Supplementary Note: Sequential edits to a nanobody directed against a response regulatory domain-containing protein

The target was the response regulatory domain-containing protein from an unclassified member of Candidatus Omnitrophota.

Target sequence: MSRKSVLVVDDDEGLLKTIKPVLLINGYSVLTATTGEKGIQIAKRQKPDLIVLDVILPGIKGRQVCQKLKEDSTTHTIPVIFLTAKDSPDDVKAELAAGAISHITKPFTNQKLLDEVKKALGS

Starting nanobody sequence: QVQLQESGGGLVQAGGSLRLSCAASGSDVRSSTITWYRQAPGKQREWVATMDLHGKTYYASSVEGRFTLSRDNAKNTVYLQMNSLKPEDTAVYYCNLMNYRGDYWGQGTQVTVSS

Modelled complex:
Amino acid sequence: MSRKSVLVVDDDEGLLKTIKPVLLINGYSVLTATTGEKGIQIAKRQKPDLIVLDVILPGIKGRQVCQKLKEDSTTHTIPVIFLTAKDSPDDVKAELAAGAISHITKPFTNQKLLDEVKKALGS
Amino acid sequence: QVQLQESGGGLVQAGGSLRLSCAASGSDVRSSTITWYRQAPGKQREWVATMDLHGKTYYASSVEGRFTLSRDNAKNTVYLQMNSLKPEDTAVYYCNLMNYRGDYWGQGTQVTVSS
């Protein structure tokens, strides 16, 4: 059985260093990107099972990344979870309207991250 | 295979109510994000409402307070209760189911609200 793969796109390298081991020890393979553009390239090449995507990124922003992924026939079926410091109803509505399956508000616990990843992957 | 069947559309006078159903087979609505969209003739598809993976509901401002999502887990069905309908609610309503397997659409159901 192959492991489910998770792509994490966030420009915060410290956060990536925290998240990656948590996902690895819990049975996922993990890909990372620090820009939206790189995240899209990896999603097209590697076809991860799930993308965890920061809303705030240098260059193209997370909502634009999600829109591009949903418009592309090779990536549109990959579920996207947003990571966001903003949880106002308008922000959450915009994320859902962009095609995200769910969101996680920063700061978050390891358990909150793992629970949301499991739900998005149907486990 | 995942299949979605919308139903419950029809003709109703302004101020009336309809309940749309989105019955899913091949996938569990409890593990999916369910979204209703609508599309009026000559217009772009518009987001209406979403039930997320946790069962929490979100509504477009144009329908908030009038439309309510609910779920019947035993029937694997999501409902959109539409109250206080207005002529501008006239559209084809589409159910979308998104989960780890993919992104699935129903055929749409027509809602027509006469003045």
């Amino acid at each position: 059985m192959s492991r489910k793969s998770v792509l994490v796109v966030d420009d915060d390298e410290g956060l990536l260093k925290t998240i990656k081991p948590v996902l690895l020890i819990n049975g996922y393979s993990v890909l990372t990107a620090t820009t939206g553009e790189k995240g899209i390239q990896i999603a097209k090449r590697q076809k991860p099972d799930l993308i965890v995507l920061d809303v705030i990124l240098p260059g193209i922003k997370g909502r634009q990344v999600c829109q591009k992924l949903k418009e592309d026939s090779t990536t549109h079926t990959i579920p996207v979870i947003f990571l966001t410091a903003k949880d106002s109803p308008d922000d959450v509505k915009a994320e859902l309207a962009a095609g995200a399956i769910s969101h996680i508000t920063k700061p978050f616990t390891n358990q909150k991250l793992l629970d949301e990843v499991k739900k998005a992957l149907g486990s | 295979q995942v299949q979605l069947q919308e139903s419950g559309g029809g003709l109703v006078q302004a101020g009336g109510s309809l309940r749309l159903s989105c019955a899913a087979s091949g996938s569990d609505v409890r593990s999916s994000t369910i979204t209703w969209y609508r599309q009026a003739p000559g217009k772009q598809r518009e987001w209406v409402a979403t039930m997320d993976l946790h069962g929490k509901t979100y509504y477009a401002s144009s329908v908030e307070g009038r439309f309510t999502l609910s779920r019947d887990n035993a029937k694997n069905t999501v409902y959109l209760q539409m109250n206080s309908l207005k002529p501008e609610d006239t559209a084809v309503y589409y159910c979308n189911l998104m989960n780890y397997r993919g992104d699935y659409w129903g055929q749409g159901t027509q809602v027509t609200v006469s003045s």

Both the structures and the outcomes described here were computed, by predicting each complex and judging it at its binding interface; nothing was measured.

1. Design 1 carried a single edit, Tyr58→Val, in CDR2 of the starting nanobody (residues are numbered sequentially along each chain). Tyr58 lay against the target's Val92, Lys93 and Leu96. The predicted change in binding for Tyr58→Val was a decrease, and the starting nanobody remained the running best. The variant gave no reliable placement on the target, so no new contacts can be listed. A likely reason is size: valine is much smaller than tyrosine and has no aromatic ring, leaving less surface to cover the three target residues.

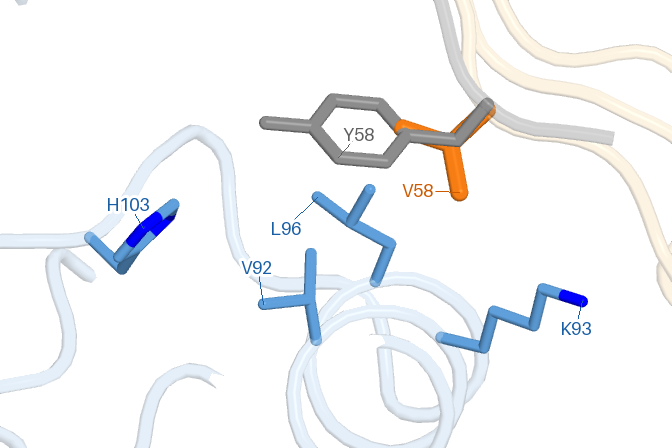
Close-up of Tyr58→Val, with the old side chain in gray, the new one in orange and the target's Val92, Lys93, Leu96 and His103 in blue. Throughout, dashed lines are the polar contacts of just the one model drawn; some don't hold up in repeat predictions, and the text doesn't count them.

2. Design 2 combined Thr33→Ala in CDR1 with Tyr100→Phe in CDR3. The side chain of Thr33 hydrogen-bonded to the backbone of the target's Ile101, while Tyr100 rested on the target's Leu121 and Gly122. Our reading of the pair was a probable gain in affinity, and both edits were carried forward in a new running best. Ala33 now made nonpolar contact with Ile101, and Phe100 kept both of its predecessor's contacts. Elsewhere, the binder's Leu53 gained a backbone-to-backbone hydrogen bond with Ile101, Met98 reached the target's Thr77, and Asp103 hydrogen-bonded to the target's His76. The smaller Ala33 may have allowed a closer fit around Ile101, but this design could not separate the two edits.

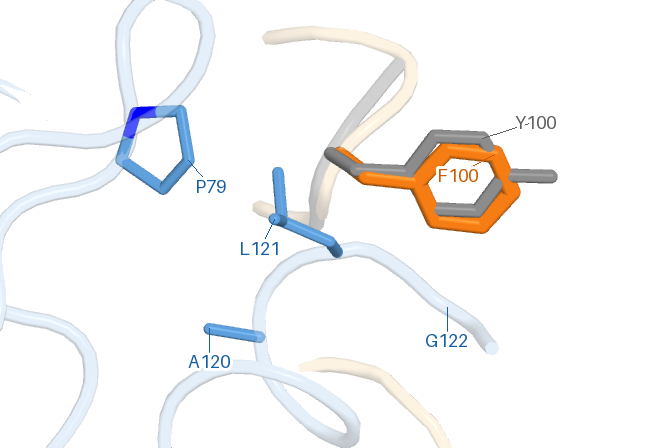
Close-up of Tyr100→Phe, with the target's Pro79, Ala120, Leu121 and Gly122.

3. Design 3 placed Thr50→Leu in CDR2 of the running best. Thr50 touched the target's Leu96. The Thr50→Leu variant was predicted to bind far less strongly, and the running best was unchanged. The prediction no longer settled on a dependable arrangement of the complex. Because leucine should be chemically compatible with Leu96, its greater bulk is the likelier problem, which would suggest limited room at this position.

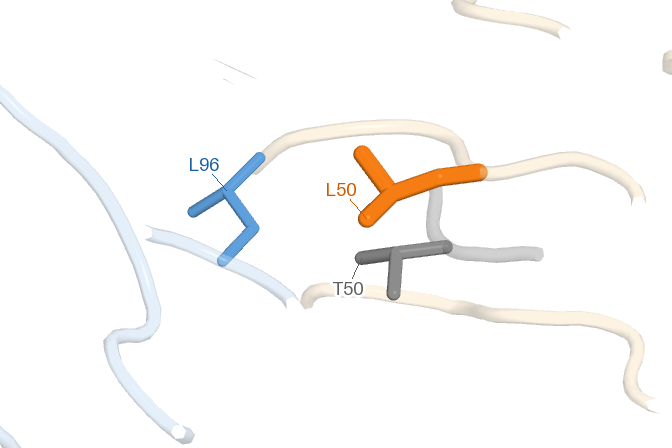
Close-up of Thr50→Leu, with the target's Leu96.

4. Design 4 paired Asp52→Gln in CDR2 with Gly102→Asp in CDR3. Both original residues sat at the edge of the interface: Asp52 made only marginal contact with the target's Leu96 and Ile101, and Gly102 only marginal contact with Thr77. Placed in the running best, the two edits were predicted to shift binding to the target very unfavorably, and neither was kept. The variant's pose could not be trusted. Such slight original contacts do not explain so large an effect, and the edits were not tested apart here.

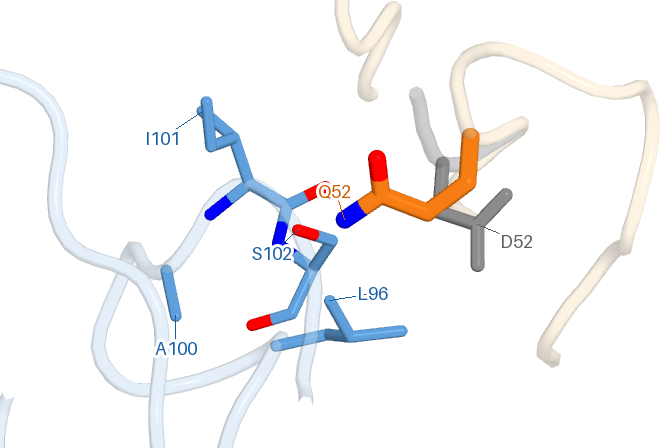
Close-up of Asp52→Gln, the variant laid onto the earlier design's pose, with the target's Leu96, Ala100, Ile101 and Ser102.

5. Design 5 introduced Leu53→Glu and Tyr59→Phe, both in CDR2. Leu53 shared a backbone-to-backbone hydrogen bond with the target's Ile101 and lay against Ile101, Lys119 and Ala120. Tyr59 contributed a hydrogen bond from its own backbone to the target's Lys93. The predicted change in binding was a large decrease, and the running best stood. No well-defined complex emerged. Glutamate places a charge where leucine had met the nonpolar Ile101 and Ala120, a plausible source of the loss, although the share due to Tyr59→Phe remains unknown.

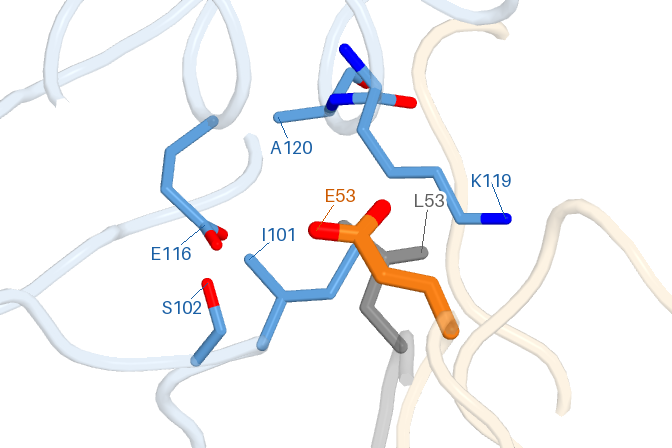
Close-up of Leu53→Glu, with the target's Ile101, Ser102, Glu116, Lys119 and Ala120.

6. Design 6 joined Tyr58→Leu in CDR2 to Met98→Ile in CDR3. In the running best, Tyr58 covered the target's Val92 and Leu96, and Met98 contacted Lys70, Thr77 and Ile101. Our reading of this pair was a probable and large loss in affinity, so neither edit was retained. The model could not place the variant convincingly. Leucine, like the valine of design 1, lacks tyrosine's aromatic ring, which may again have mattered; the effect of Met98→Ile cannot be isolated.

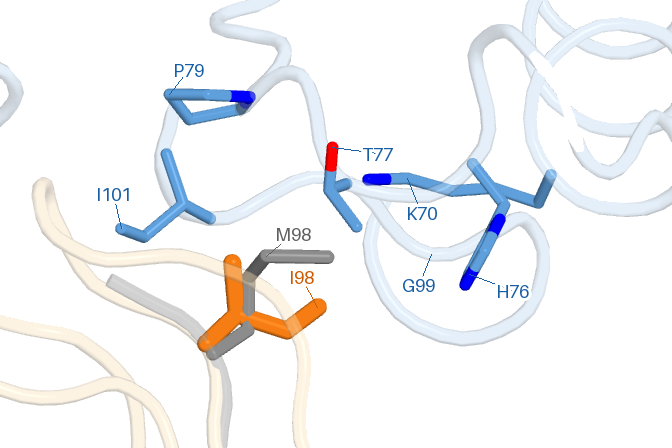
Close-up of Met98→Ile, with the target's Lys70, His76, Thr77, Pro79, Gly99 and Ile101.

7. Design 7 combined Leu53→Ala in CDR2 with Met98→Tyr in CDR3. Leu53 held its backbone hydrogen bond with the target's Ile101 and its contacts with Ile101, Lys119 and Ala120; Met98 touched Lys70, Thr77 and Ile101. The double variant was predicted to bind far less strongly, and the running best was kept. Its interface was not resolved with confidence. Alanine offers much less nonpolar surface than leucine, while tyrosine is bulkier than methionine, so either edit could have contributed.

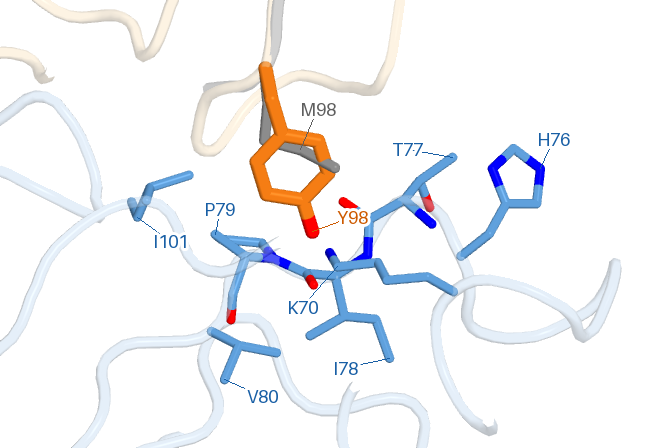
Close-up of Met98→Tyr, the variant laid onto the earlier design's pose, with the target's Lys70, His76, Thr77, Ile78, Pro79, Val80 and Ile101.

8. Design 8 tested His54→Asp in CDR2 together with Phe100→Val in CDR3. His54 hydrogen-bonded to the target's Glu116 and also lay against Glu116 and Lys119. Phe100 covered Leu121 and Gly122. In the running best, these edits were predicted to shift binding strongly in the unfavorable direction, and both were dropped. No trustworthy pose was obtained. Aspartate would bring a negative charge close to that of Glu116, a likely source of repulsion, but the smaller Val100 may also have played a part.

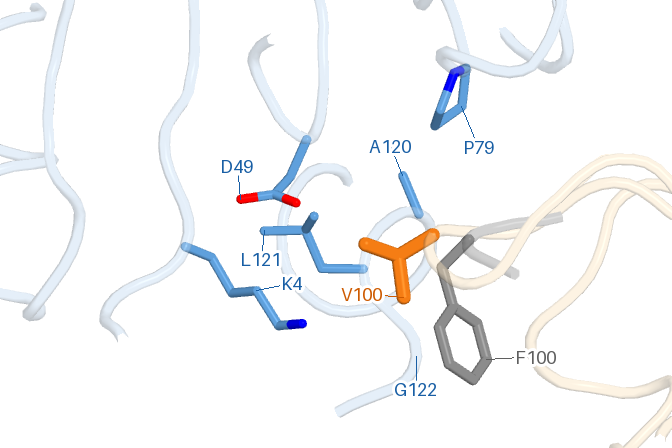
Close-up of Phe100→Val, with the target's Lys4, Asp49, Pro79, Ala120, Leu121 and Gly122.

9. Design 9 carried two CDR3 edits, Phe100→Tyr and Asp103→Phe. Phe100 rested on the target's Leu121 and Gly122, and Asp103 hydrogen-bonded to His76 while also touching Thr77. The predicted change in binding was a large decrease, leaving the running best in place. The variant's position on the target was left uncertain. Phenylalanine's side chain cannot form the hydrogen bond that Asp103 made. Tyrosine had already occupied position 100 in the starting nanobody, so suspicion falls more on Phe103, without proof from this pair.

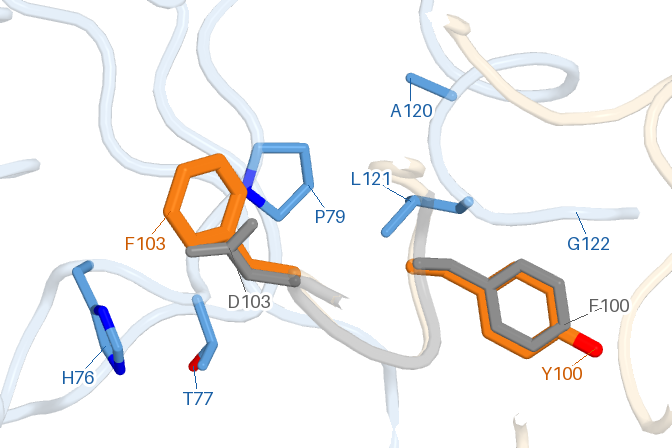
Close-up of Phe100→Tyr and Asp103→Phe, with the target's His76, Thr77, Pro79, Ala120, Leu121 and Gly122.

10. Design 10 returned to CDR2 with Thr50→Asp alone. Thr50 still contacted the target's Leu96. Our reading of Thr50→Asp was a probable and large loss in affinity, and threonine was retained. As with Thr50→Leu, the model offered no dependable placement. Here the likely fault is the negative charge set against nonpolar Leu96, rather than the bulk suspected for leucine.

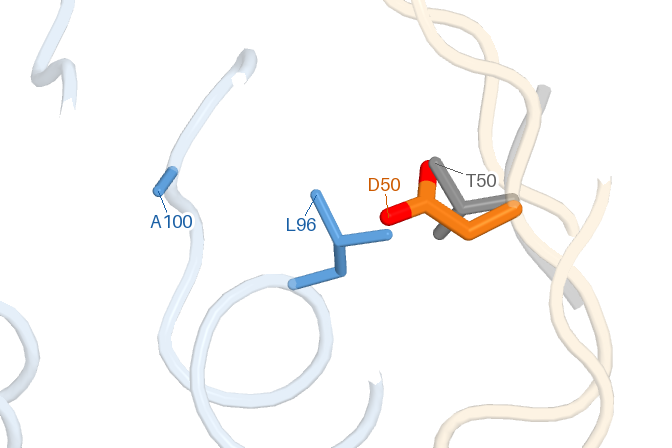
Close-up of Thr50→Asp, the variant laid onto the earlier design's pose, with the target's Leu96 and Ala100.

11. Design 11 changed CDR3 by Asp103→Asn alone. Asp103 hydrogen-bonded to the target's His76 and lay beside Thr77. The Asp103→Asn variant was predicted to bind more strongly, and it became the running best. Asn103 hydrogen-bonded to the backbone of His76 and touched both His76 and Thr77, while the binder's Met98 gained contacts with the target's Ile78 and Pro79. Asparagine is close to aspartate in size but uncharged, so it probably kept the polar contact without the cost of burying a charge.

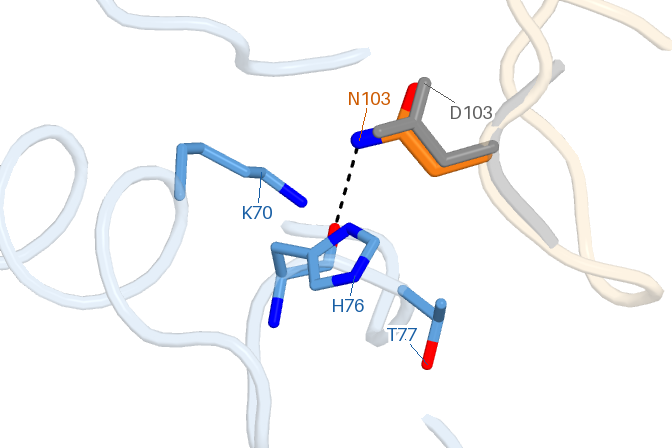
Close-up of Asp103→Asn, with the target's Lys70, His76 and Thr77.

12. Design 12 made the single CDR3 edit Met98→Asn. Met98 lay against the target's Thr77, Ile78, Pro79 and Ile101. Placed in the running best, Met98→Asn was predicted to shift binding favorably and was carried forward. Asn98 hydrogen-bonded to Lys70 and to the backbone of Thr77 and stayed in contact with Ile101, though the contacts with Ile78 and Pro79 were gone. The polar amide probably repaid that lost nonpolar contact through its hydrogen bonds.

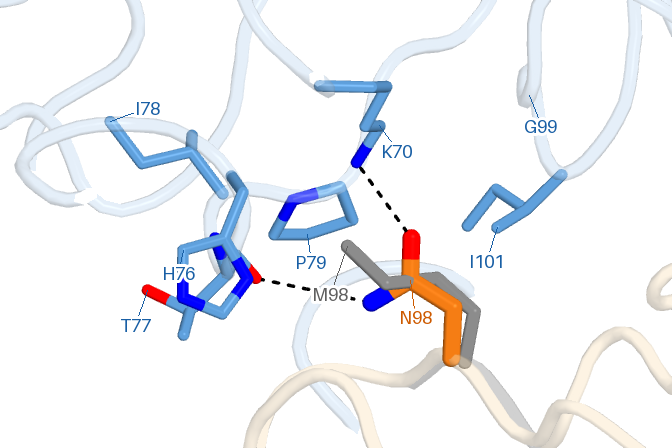
Close-up of Met98→Asn, with the target's Lys70, His76, Thr77, Ile78, Pro79, Gly99 and Ile101.

13. Design 13 joined Thr57→Pro in CDR2 to Asn98→Gln in CDR3. Thr57 had no lasting contact with the target; Asn98 hydrogen-bonded to Lys70 and to the backbone of Thr77 and touched Ile101. The predicted change in binding was an increase, and both edits entered the running best. Pro57 likewise made no lasting contact. Gln98 kept the hydrogen bond to Lys70 and the contact with Ile101, but its other hydrogen bond now went to the backbone of Gly99. Glutamine's longer side chain may explain the new partner, though the gain cannot be assigned to either edit.

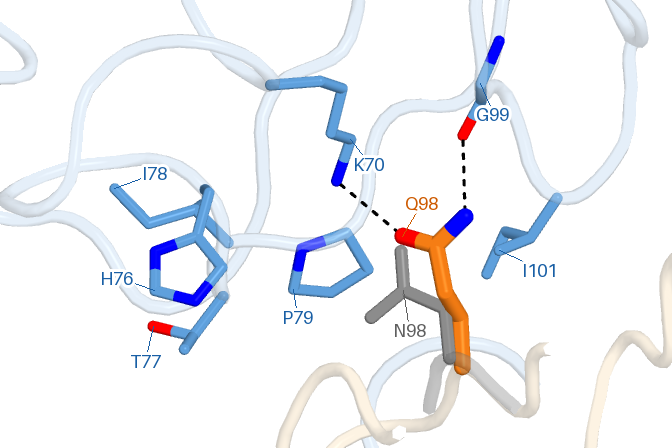
Close-up of Asn98→Gln, with the target's Lys70, His76, Thr77, Ile78, Pro79, Gly99 and Ile101.

14. Design 14 paired Ile34→Met in CDR1 with Phe100→Tyr in CDR3. Ile34 had no lasting contact with the target, and Phe100 covered Leu121 and Gly122. Our reading was probably no real difference in affinity, and the running best was not replaced. Met34 also stayed out of contact, and Tyr100 touched the same two target residues as Phe100. The added hydroxyl brought no new listed contact, consistent with the level result.

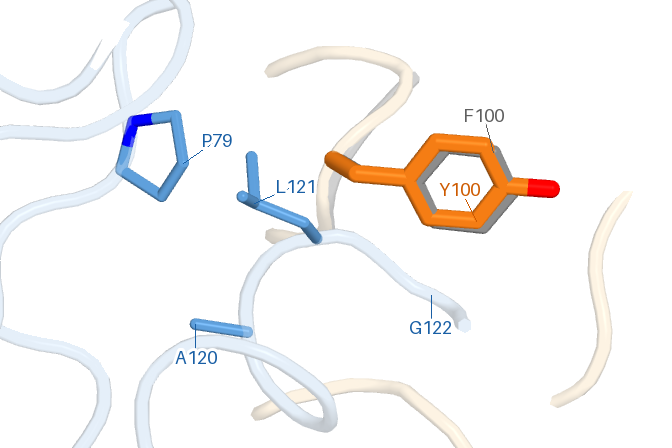
Close-up of Phe100→Tyr, with the target's Pro79, Ala120, Leu121 and Gly122.

15. Design 15 made the CDR1 edit Ala33→Thr, restoring the starting residue. Ala33 contacted the target's Ile101. The Ala33→Thr variant was predicted to bind less strongly, so alanine was kept. Thr33 regained its side-chain hydrogen bond to the backbone of Ile101 and still touched that residue, but the backbone hydrogen bond between the binder's Leu53 and Ile101 disappeared. Threonine's extra bulk may have disturbed that neighboring contact, making the exchange a poor one.

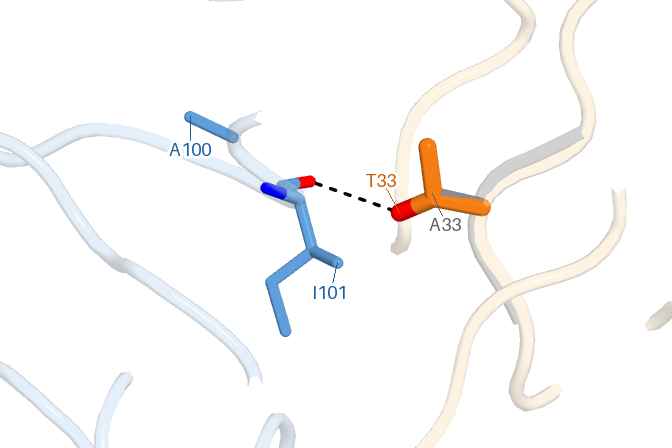
Close-up of Ala33→Thr, with the target's Ala100 and Ile101.

16. Design 16 tested Phe100→Trp in CDR3. Phe100 lay on the target's Leu121 and Gly122. Placed in the running best, Phe100→Trp was predicted to leave binding about where it was, and phenylalanine was retained. Trp100 met the same two residues. Another aromatic side chain apparently served equally well, with no clear return for its larger size.

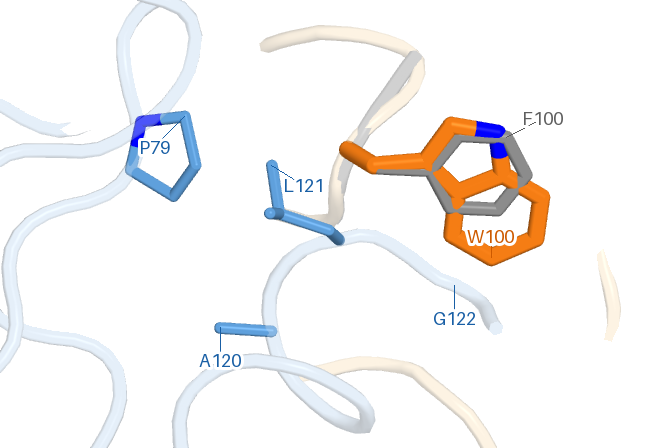
Close-up of Phe100→Trp, with the target's Pro79, Ala120, Leu121 and Gly122.

17. Design 17 carried Gly102→Val in CDR3. Gly102 only grazed the target's Thr77. The predicted change in binding was none of note, and glycine was kept. Val102 also only grazed Thr77. Around it, the binder's Tyr37 gained a hydrogen bond to the backbone of the target's Ala97, and Phe100 gained contacts with Lys4 and Asp49 but lost Gly122. These rearrangements did not amount to a predicted advantage, and the contacts do not show why.

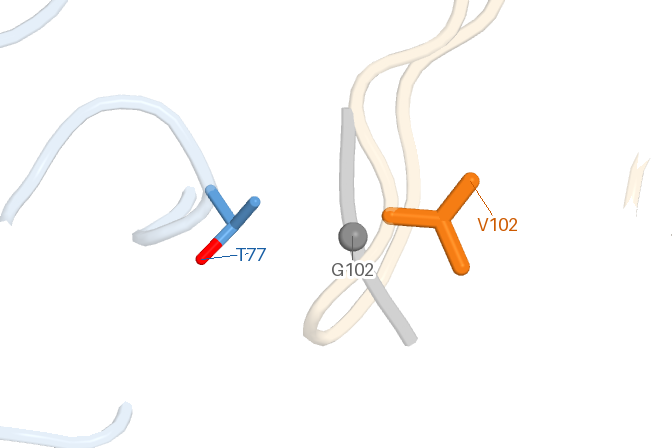
Close-up of Gly102→Val, with the target's Thr77.

The overall best was design 13, which carried Thr33→Ala, Thr57→Pro, Met98→Gln (by way of asparagine), Tyr100→Phe and Asp103→Asn relative to the starting nanobody. It was predicted to bind far more strongly than that starting point, with a confidently modelled interface.

Final nanobody sequence: QVQLQESGGGLVQAGGSLRLSCAASGSDVRSSAITWYRQAPGKQREWVATMDLHGKPYYASSVEGRFTLSRDNAKNTVYLQMNSLKPEDTAVYYCNLQNFRGNYWGQGTQVTVSS

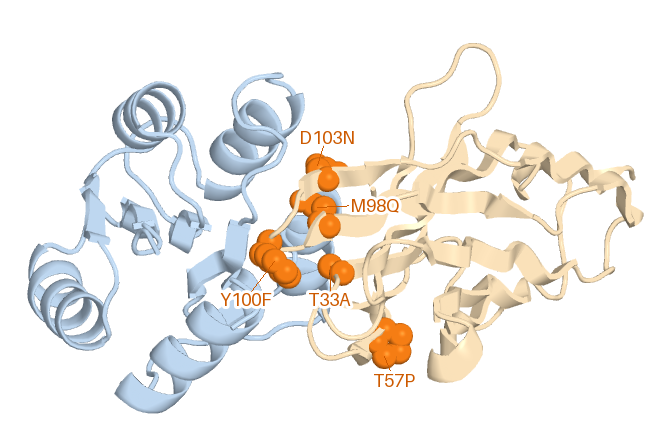
The whole final complex, with the target in pale blue, the binder in pale orange and the side chains that differ from the start as orange spheres.

Taken together, the predictions favored a binder that meets this target with a mostly nonpolar CDR2 and a more polar CDR3. Around the target's Ile101, they favored a small residue at position 33, where alanine surpassed threonine, and leucine at 53; glutamate and alanine at 53 appeared only in failed pairs. Against Leu96, position 50 favored threonine over both leucine and aspartate. Position 58 favored tyrosine beside Val92 and Leu96: valine alone was worse, and leucine failed in a pair.

In CDR3, position 98 favored an uncharged polar side chain able to hydrogen-bond to Lys70, with asparagine clearly better than methionine and glutamine at least compatible with a further gain. Position 103 favored asparagine, which hydrogen-bonded to the backbone of His76. Position 100 favored an aromatic ring over Leu121 and Gly122, with little to choose among phenylalanine, tyrosine and tryptophan; valine there was tried only alongside His54→Asp.

His54, next to Glu116 and Lys119, is best kept, and a negative charge there is best avoided, though that evidence also comes from a pair. Trp47, against Lys93 and Ala97, and Glu64, in a salt bridge with Lys93, were never varied; their contacts argue for keeping them, but their importance remains untested.